# Varying a nanobody against Cmr5, one side chain at a time

The target was CRISPR system Cmr subunit Cmr5, from Thermaceae.

Target sequence: MRTRSQVWAQKAYEKVREAAKGEGRGEYRDMALKLPVLVRQAGLSQALAFVDSRGKEAHKALGNDLAQVLGYRDLRELAEAAREAELLQYLRLTREVLAAAEWFKRFAQALIEE

Starting nanobody, numbered sequentially along the chain: EVQLLESGGGEVQPGGSLRLSCAASGFTFRKYYMSWYRQAPGKQREWVSTILSESFINYAESVKGRFTISRDNAKNTLYLQMSSLRAEDTAVYYCAKSEGVFGTSESDVESWGQGTLVTVKP

The two are predicted to dock like this:
């Protein structure tokens, strides 16, 4: 039986492996490395809005991939969930996003060259 | 076509050391988890160790502290450095290409090498 964190790790690995094949892989990696710190320093809602506002498709792909790992359709749906969440759910969602984002960061460092 | 070719097996005395290699081709080596498995006579194949990168290494409890997995992505080669070998380490050792993040399930293995025999003599 796999824990939820192990399921997220597997899905994040698969997403990053596919992203590593694309021409925007450097930009994808950059966002993956920044996202955990951005959430910690700016808070969940602002971090998600920042990613959604990026002009580069690879940055948005990172956000959409993370959202899908967590069971959301895309980044927009995840951001909406964050905006609508009450305090306890918002804190829970923040922890979940951070945990998944750390997997994306670790796999991006492992699979995508600088 | 994926190809995995193990080498470095042989006979060794208890307490000895041996280094296994696996030459990989037919896929983008860096992007995949690589594992070592082993099968002792009359036993089921068991997981030994898995690596994606320096940050993603796992070992079976039975080999922790004695075996070191590594890889050279420039040479498309996987390694297993075995130390403090014991009679129970006698087995055919297999190189494996895996889809699994933690490498503990054969169901995640896509491709196997032919194996290399390691015999620890009394």
């Amino acid at each position: 039986m796999r824990t939820r964190s192990q399921v997220w790790a597997q899905k994040a690995y698969e997403k990053v492996r596919e992203a590593a094949k694309g021409e925007g892989r450097g930009e994808y990696r950059d966002m993956a490395l920044k996202l955990p710190v951005l959430v910690r320093q700016a808070g969940l809602s602002q971090a998600l809005a920042f990613v959604d506002s990026r002009g580069k498709e690879a940055h948005k792909a990172l956000g959409n991939d993370l959202a899908q790992v967590l069971g959301y359709r895309d980044l927009r749906e995840l951001a909406e969930a964050a905006r609508e969440a009450e305090l306890l759910q918002y804190l829970r969602l923040t922890r979940e996003v951070l945990a998944a984002a750390e997997w994306f960061k670790r796999f991006a460092q492992a699979l995508i060259e600088e | 076509e994926v190809q995995l070719l193990e080498s470095g097996g042989g006979e060794v005395q208890p307490g000895g050391s041996l280094r296994l290699s696996c030459a990989a081709s037919g896929f983008t080596f860096r992007k995949y988890y690589m594992s070592w498995y082993r099968q002792a006579p009359g036993k089921q194949r068991e997981w030994v160790s898995t690596i994606l990168s320096e940050s993603f290494i796992n070992y079976a409890e039975s080999v922790k502290g004695r075996f070191t997995i590594s890889r050279d992505n420039a040479k498309n080669t996987l390694y297993l450095q075995m130390s403090s070998l014991r009679a129970e380490d006698t087995a055919v050792y297999y190189c494996a290409k895996s889809e699994g993040v933690f490498g503990t399930s054969e169901s995640d293995v896509e491709s196997w090498g032919q194996g290399t025999l390691v015999t620890v003599k009394p």

Every structure and outcome described here was computed, and none was measured.

## The CDR3 loop beside the target's Q10

The first trial, G100T in the nanobody's CDR3, was predicted to destabilize the complex. The glycine had only grazed the target's Q10, and the threonine variant could not be placed reliably on Cmr5, so the contacts offered no explanation. The starting design remained the current lead.

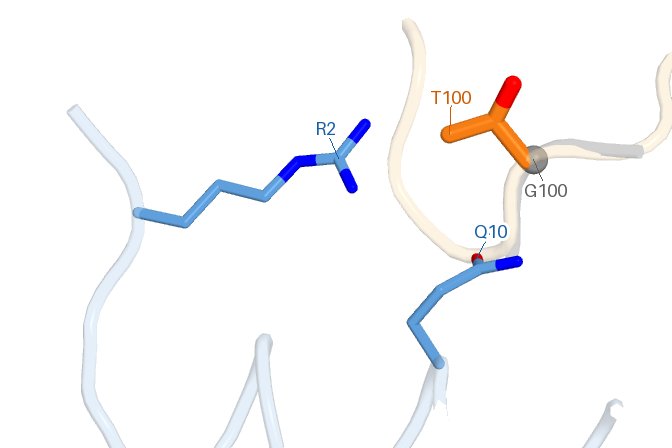
G100T near the target's R2 and Q10, with the old side chain in gray, the new one in orange and target residues in blue. Dashes in these pictures mark polar contacts in a single prediction; the description keeps to bonds found in a majority of the models.

With G100E, predicted affinity decreased sharply. The light touch on the target's Q10 again gave way to an uncertain binding mode. A long, charged side chain may have been hard to accommodate where glycine had needed almost no room.

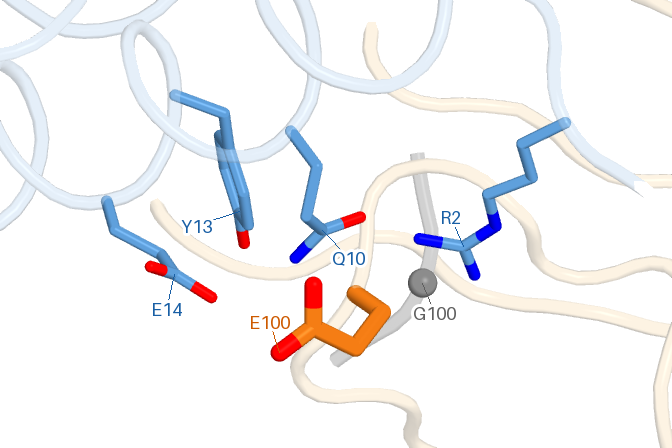
G100E laid onto the earlier design's pose, with the target's R2, Q10, Y13 and E14.

## Side chains along the target's helices

F56D, in CDR2, was predicted to be harmful. The phenylalanine had rested against the target's W103, R106, F107 and A110, whereas the aspartate variant had no dependable placement. A short, charged group was probably a poor match for this largely nonpolar patch, even with an arginine nearby.

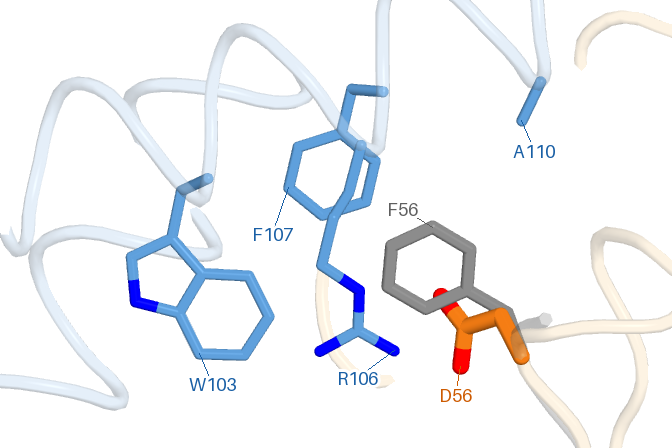
F56D laid onto the earlier design's pose, with the target's W103, R106, F107 and A110.

In CDR1, Y32E underperformed badly in silico. The tyrosine had leaned on the target's R17, and aromatic rings often pair well with arginine. Glutamate could in principle have offered a salt bridge, but no trustworthy model of the complex emerged.

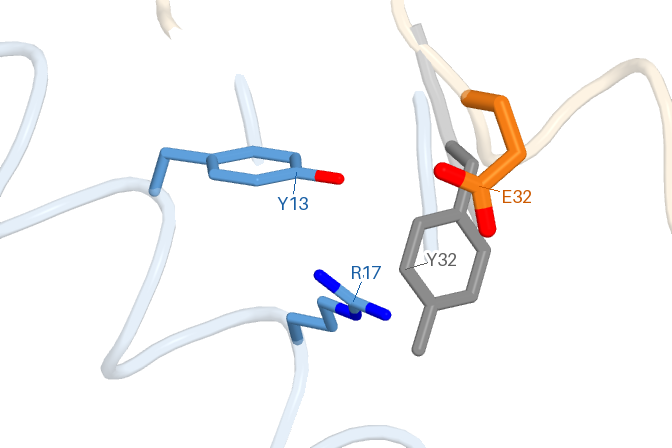
Y32E with the target's Y13 and R17.

V101L, in CDR3, decreased predicted affinity. Valine had nestled against the target's A9, Q10 and Y13 while its backbone hydrogen-bonded to Q10. With leucine, the nanobody's position became uncertain. Both residues are hydrophobic, so size or branching probably mattered.

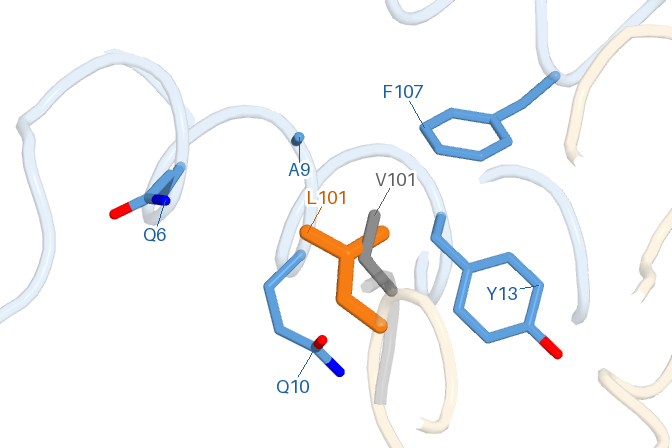
V101L with the target's Q6, A9, Q10, Y13 and F107.

K31Y, in CDR1, was predicted to stabilize the complex greatly. Lysine had lain against the target's R17 and made a backbone hydrogen bond to Y13. Tyrosine kept both interactions, reached the target's A20 and K21, and hydrogen-bonded to the backbone of A20. The gain plausibly came from a ring that covered more of the helix while carrying a polar tip. This variant became the current lead.

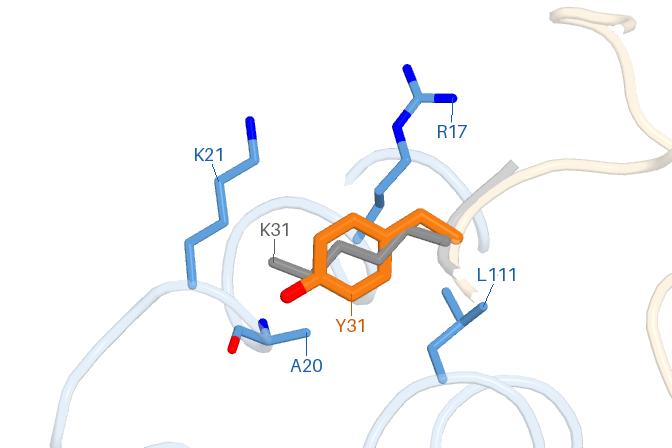
K31Y with the target's R17, A20, K21 and L111.

On that background, F56Y was predicted to be very harmful. Phenylalanine had contacted the target's W103, R106, F107 and A110, and adding a single hydroxyl left no convincing bound arrangement. The patch may have lacked either the space or a hydrogen-bonding partner for that group.

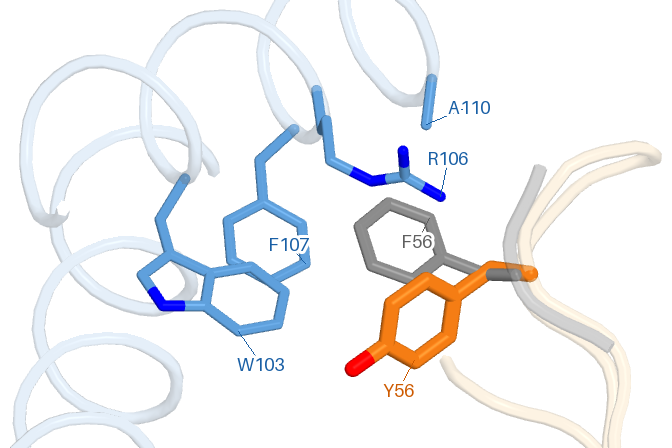
F56Y with the target's W103, R106, F107 and A110.

## Around CDR3 and CDR1

G100T, now made alongside K31Y, outperformed the current lead in silico and was carried forward. Where glycine had brushed the target's Q10, threonine brushed both R2 and Q10, and the nanobody's E99 gained contact with the target's Y13. These small changes did not clearly explain why a mutation that had hurt the starting design now helped. Perhaps it depended on firmer anchoring by the nanobody's Y31.

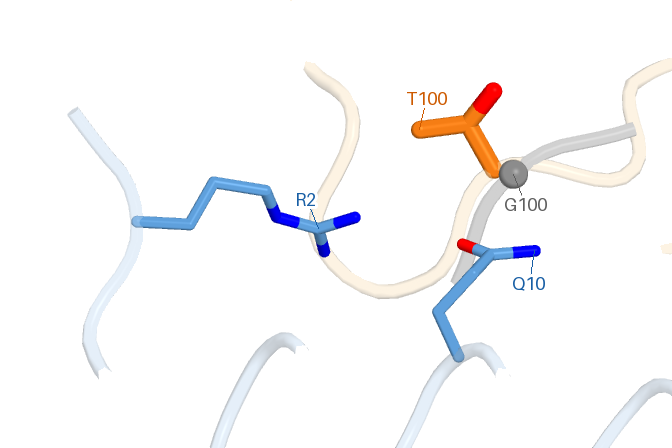
G100T with the target's R2 and Q10.

Predicted affinity fell steeply with Y32V. The ring that had met the target's R17 was gone, and the variant could not be positioned with confidence. Valine had now fared as poorly as glutamate, suggesting that hydrophobicity alone could not replace the tyrosine.

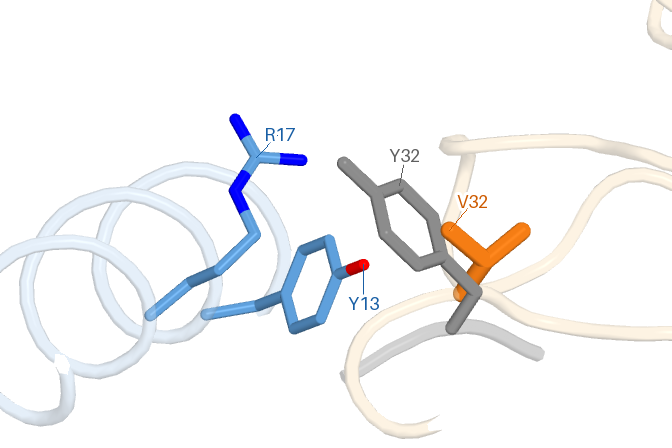
Y32V with the target's Y13 and R17.

E110D, in the nanobody's CDR3, was predicted to be harmless but brought no gain, and it was not kept. Neither acid made lasting contact with Cmr5, so shortening the side chain while preserving its charge probably changed little at the interface.

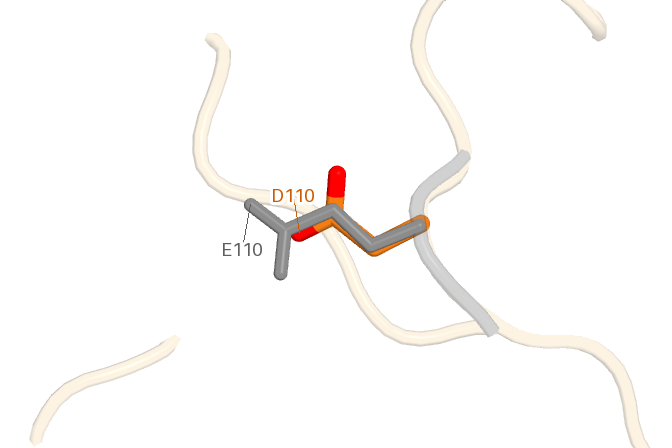
E110D in the nanobody, with no target residue close enough to be drawn.

T100Q left predicted affinity about the same. Glutamine retained threonine's faint contact with the target's Q10 but not with R2. Elsewhere, the nanobody's F102 gained contact with the target's A9, while its E99 lost contact with the target's Y13. These shifts may have offset each other, and threonine stayed.

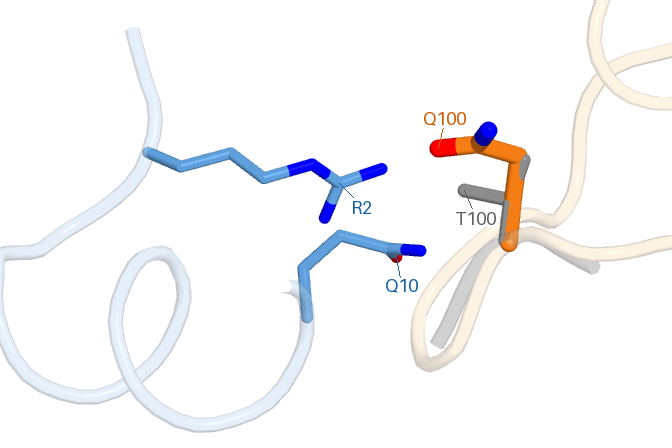
T100Q with the target's R2 and Q10.

Y32D was predicted to destabilize the complex severely. Aspartate replaced the ring's contact with the target's R17 with a salt bridge, and the nanobody's L52 picked up the target's Y13. However, the nanobody's R30 lost its hydrogen bonds to the target backbone at A110 and L111, along with its contact with E113. The tyrosine may therefore have helped hold CDR1 in shape, which would also fit the glutamate and valine results.

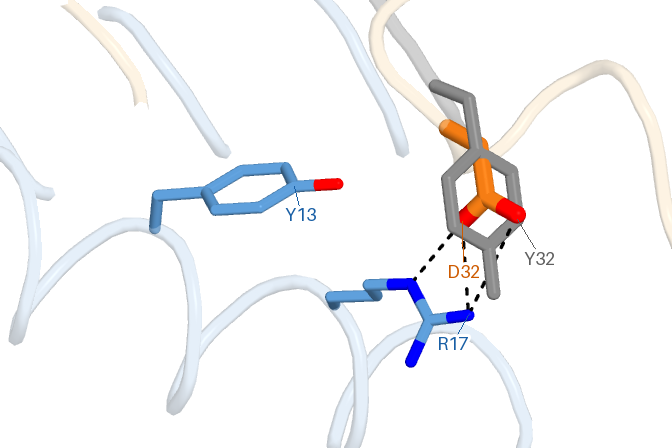
Y32D with the target's Y13 and R17.

## CDR1 and CDR2, from the target's Y13 to its C-terminal end

Y33L, in CDR1, increased predicted affinity and joined K31Y+G100T in the current lead. Leucine sat against the target's Y13, as tyrosine had. Elsewhere, the nanobody's S55 lost its backbone hydrogen bond to the target's R106, and its F56 and E99 lost touch with the target's A110 and Y13, respectively. The contacts did not account for the improvement.

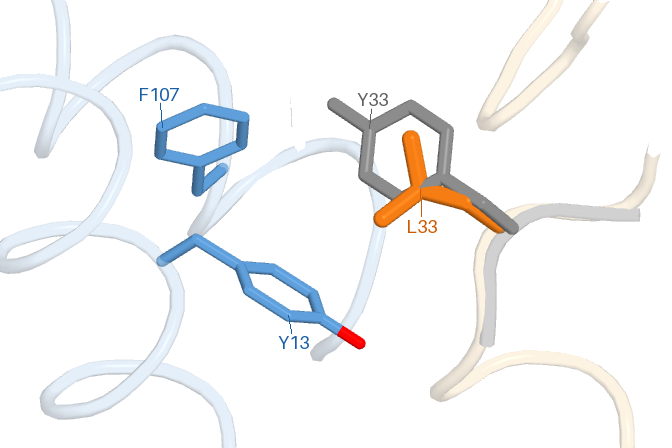
Y33L with the target's Y13 and F107.

F56G underperformed by a wide margin in silico. The ring had covered the target's W103, R106 and F107, while glycine held no persistent contact. The nanobody's L33, E99 and V101 also lost contacts with the target's Y13, R17 and A9, respectively. New contacts from its Y31 to the target's L111 and from its F102 to the target's A9 apparently could not compensate.

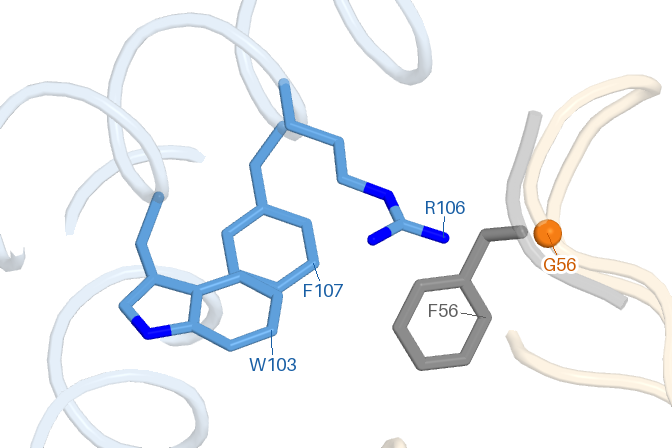
F56G with the target's W103, R106 and F107.

L33V performed about as well as the current lead in silico, and leucine was retained. Both side chains met the target's Y13, and the nanobody's F102 added a contact with the target's R2. Either aliphatic residue seemed sufficient against that aromatic ring.

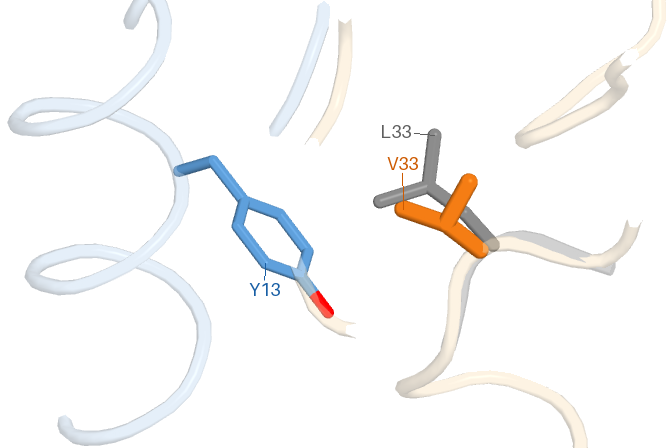
L33V with the target's Y13.

R30W, in CDR1, was predicted to be highly harmful. Arginine had hydrogen-bonded to the target backbone at A110, lain against L111 and E113, and formed a salt bridge with E113. The tryptophan variant had no reliable placement. A rigid, neutral ring probably could not reproduce arginine's combination of reach and charge.

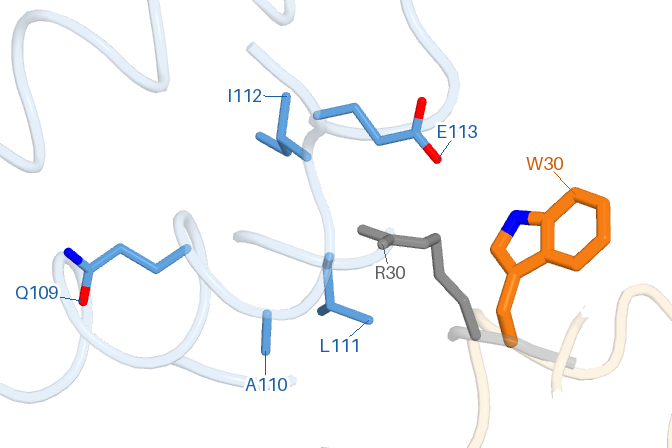
R30W with the target's Q109, A110, L111, I112 and E113.

L52Y, in CDR2, brought a large decrease in predicted affinity. Leucine had fitted against the target's F107, A110 and L111, whereas tyrosine only skimmed F107 and A110. The larger residue made less contact, suggesting that its flat ring and polar tip did not suit this nonpolar surface.

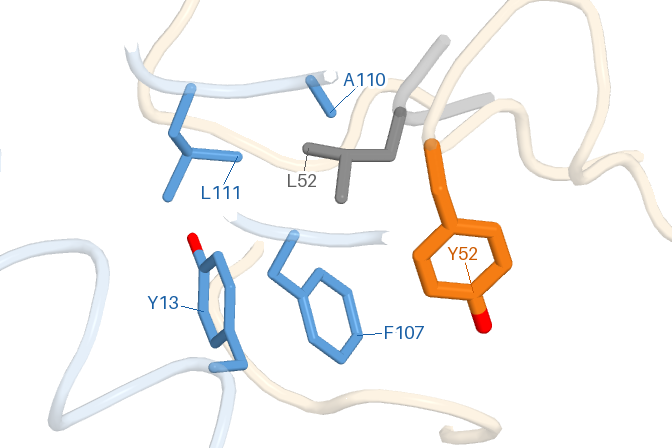
L52Y with the target's Y13, F107, A110 and L111.

## The interface as a whole

The best design of the series was K31Y+Y33L+G100T. It far outperformed the starting nanobody in silico, and its interface was predicted with confidence.

Final sequence: EVQLLESGGGEVQPGGSLRLSCAASGFTFRYYLMSWYRQAPGKQREWVSTILSESFINYAESVKGRFTISRDNAKNTLYLQMSSLRAEDTAVYYCAKSETVFGTSESDVESWGQGTLVTVKP

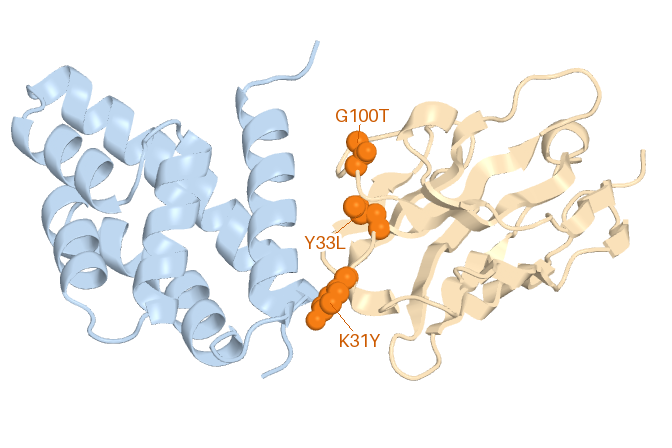
The whole final complex, with Cmr5 in pale blue, the nanobody in pale orange and the side chains that differ from the start as orange spheres.

In CDR2, the predictions favored closely fitting hydrophobic side chains: F56 against the target's W103, R106 and F107, and L52 against the target's F107, A110 and L111. In CDR3, they favored the compact V101 against the target's A9, Q10, Y13 and F107. The nanobody's E99 formed a salt bridge with the target's R17, and its F102 met the target's Q6 and W103, though neither was varied.

In CDR1, they favored arginine at position 30 beside the target's acidic C-terminal end, and tyrosine at 31 reaching the target's A20 and K21. Tyrosine was also preferred at 32, perhaps for loop support, since it was not among the final design's direct contacts. Leucine or valine suited position 33. With Y31 in place, threonine or glutamine suited position 100 in CDR3.

The predictions argued against removing or adding polarity to the ring at nanobody position 56, enlarging 52 or 101, placing tryptophan at 30, and shrinking 32 to valine. They also disfavored the acidic residues tried at 32, 56 and 100, even though each position lay near a target arginine.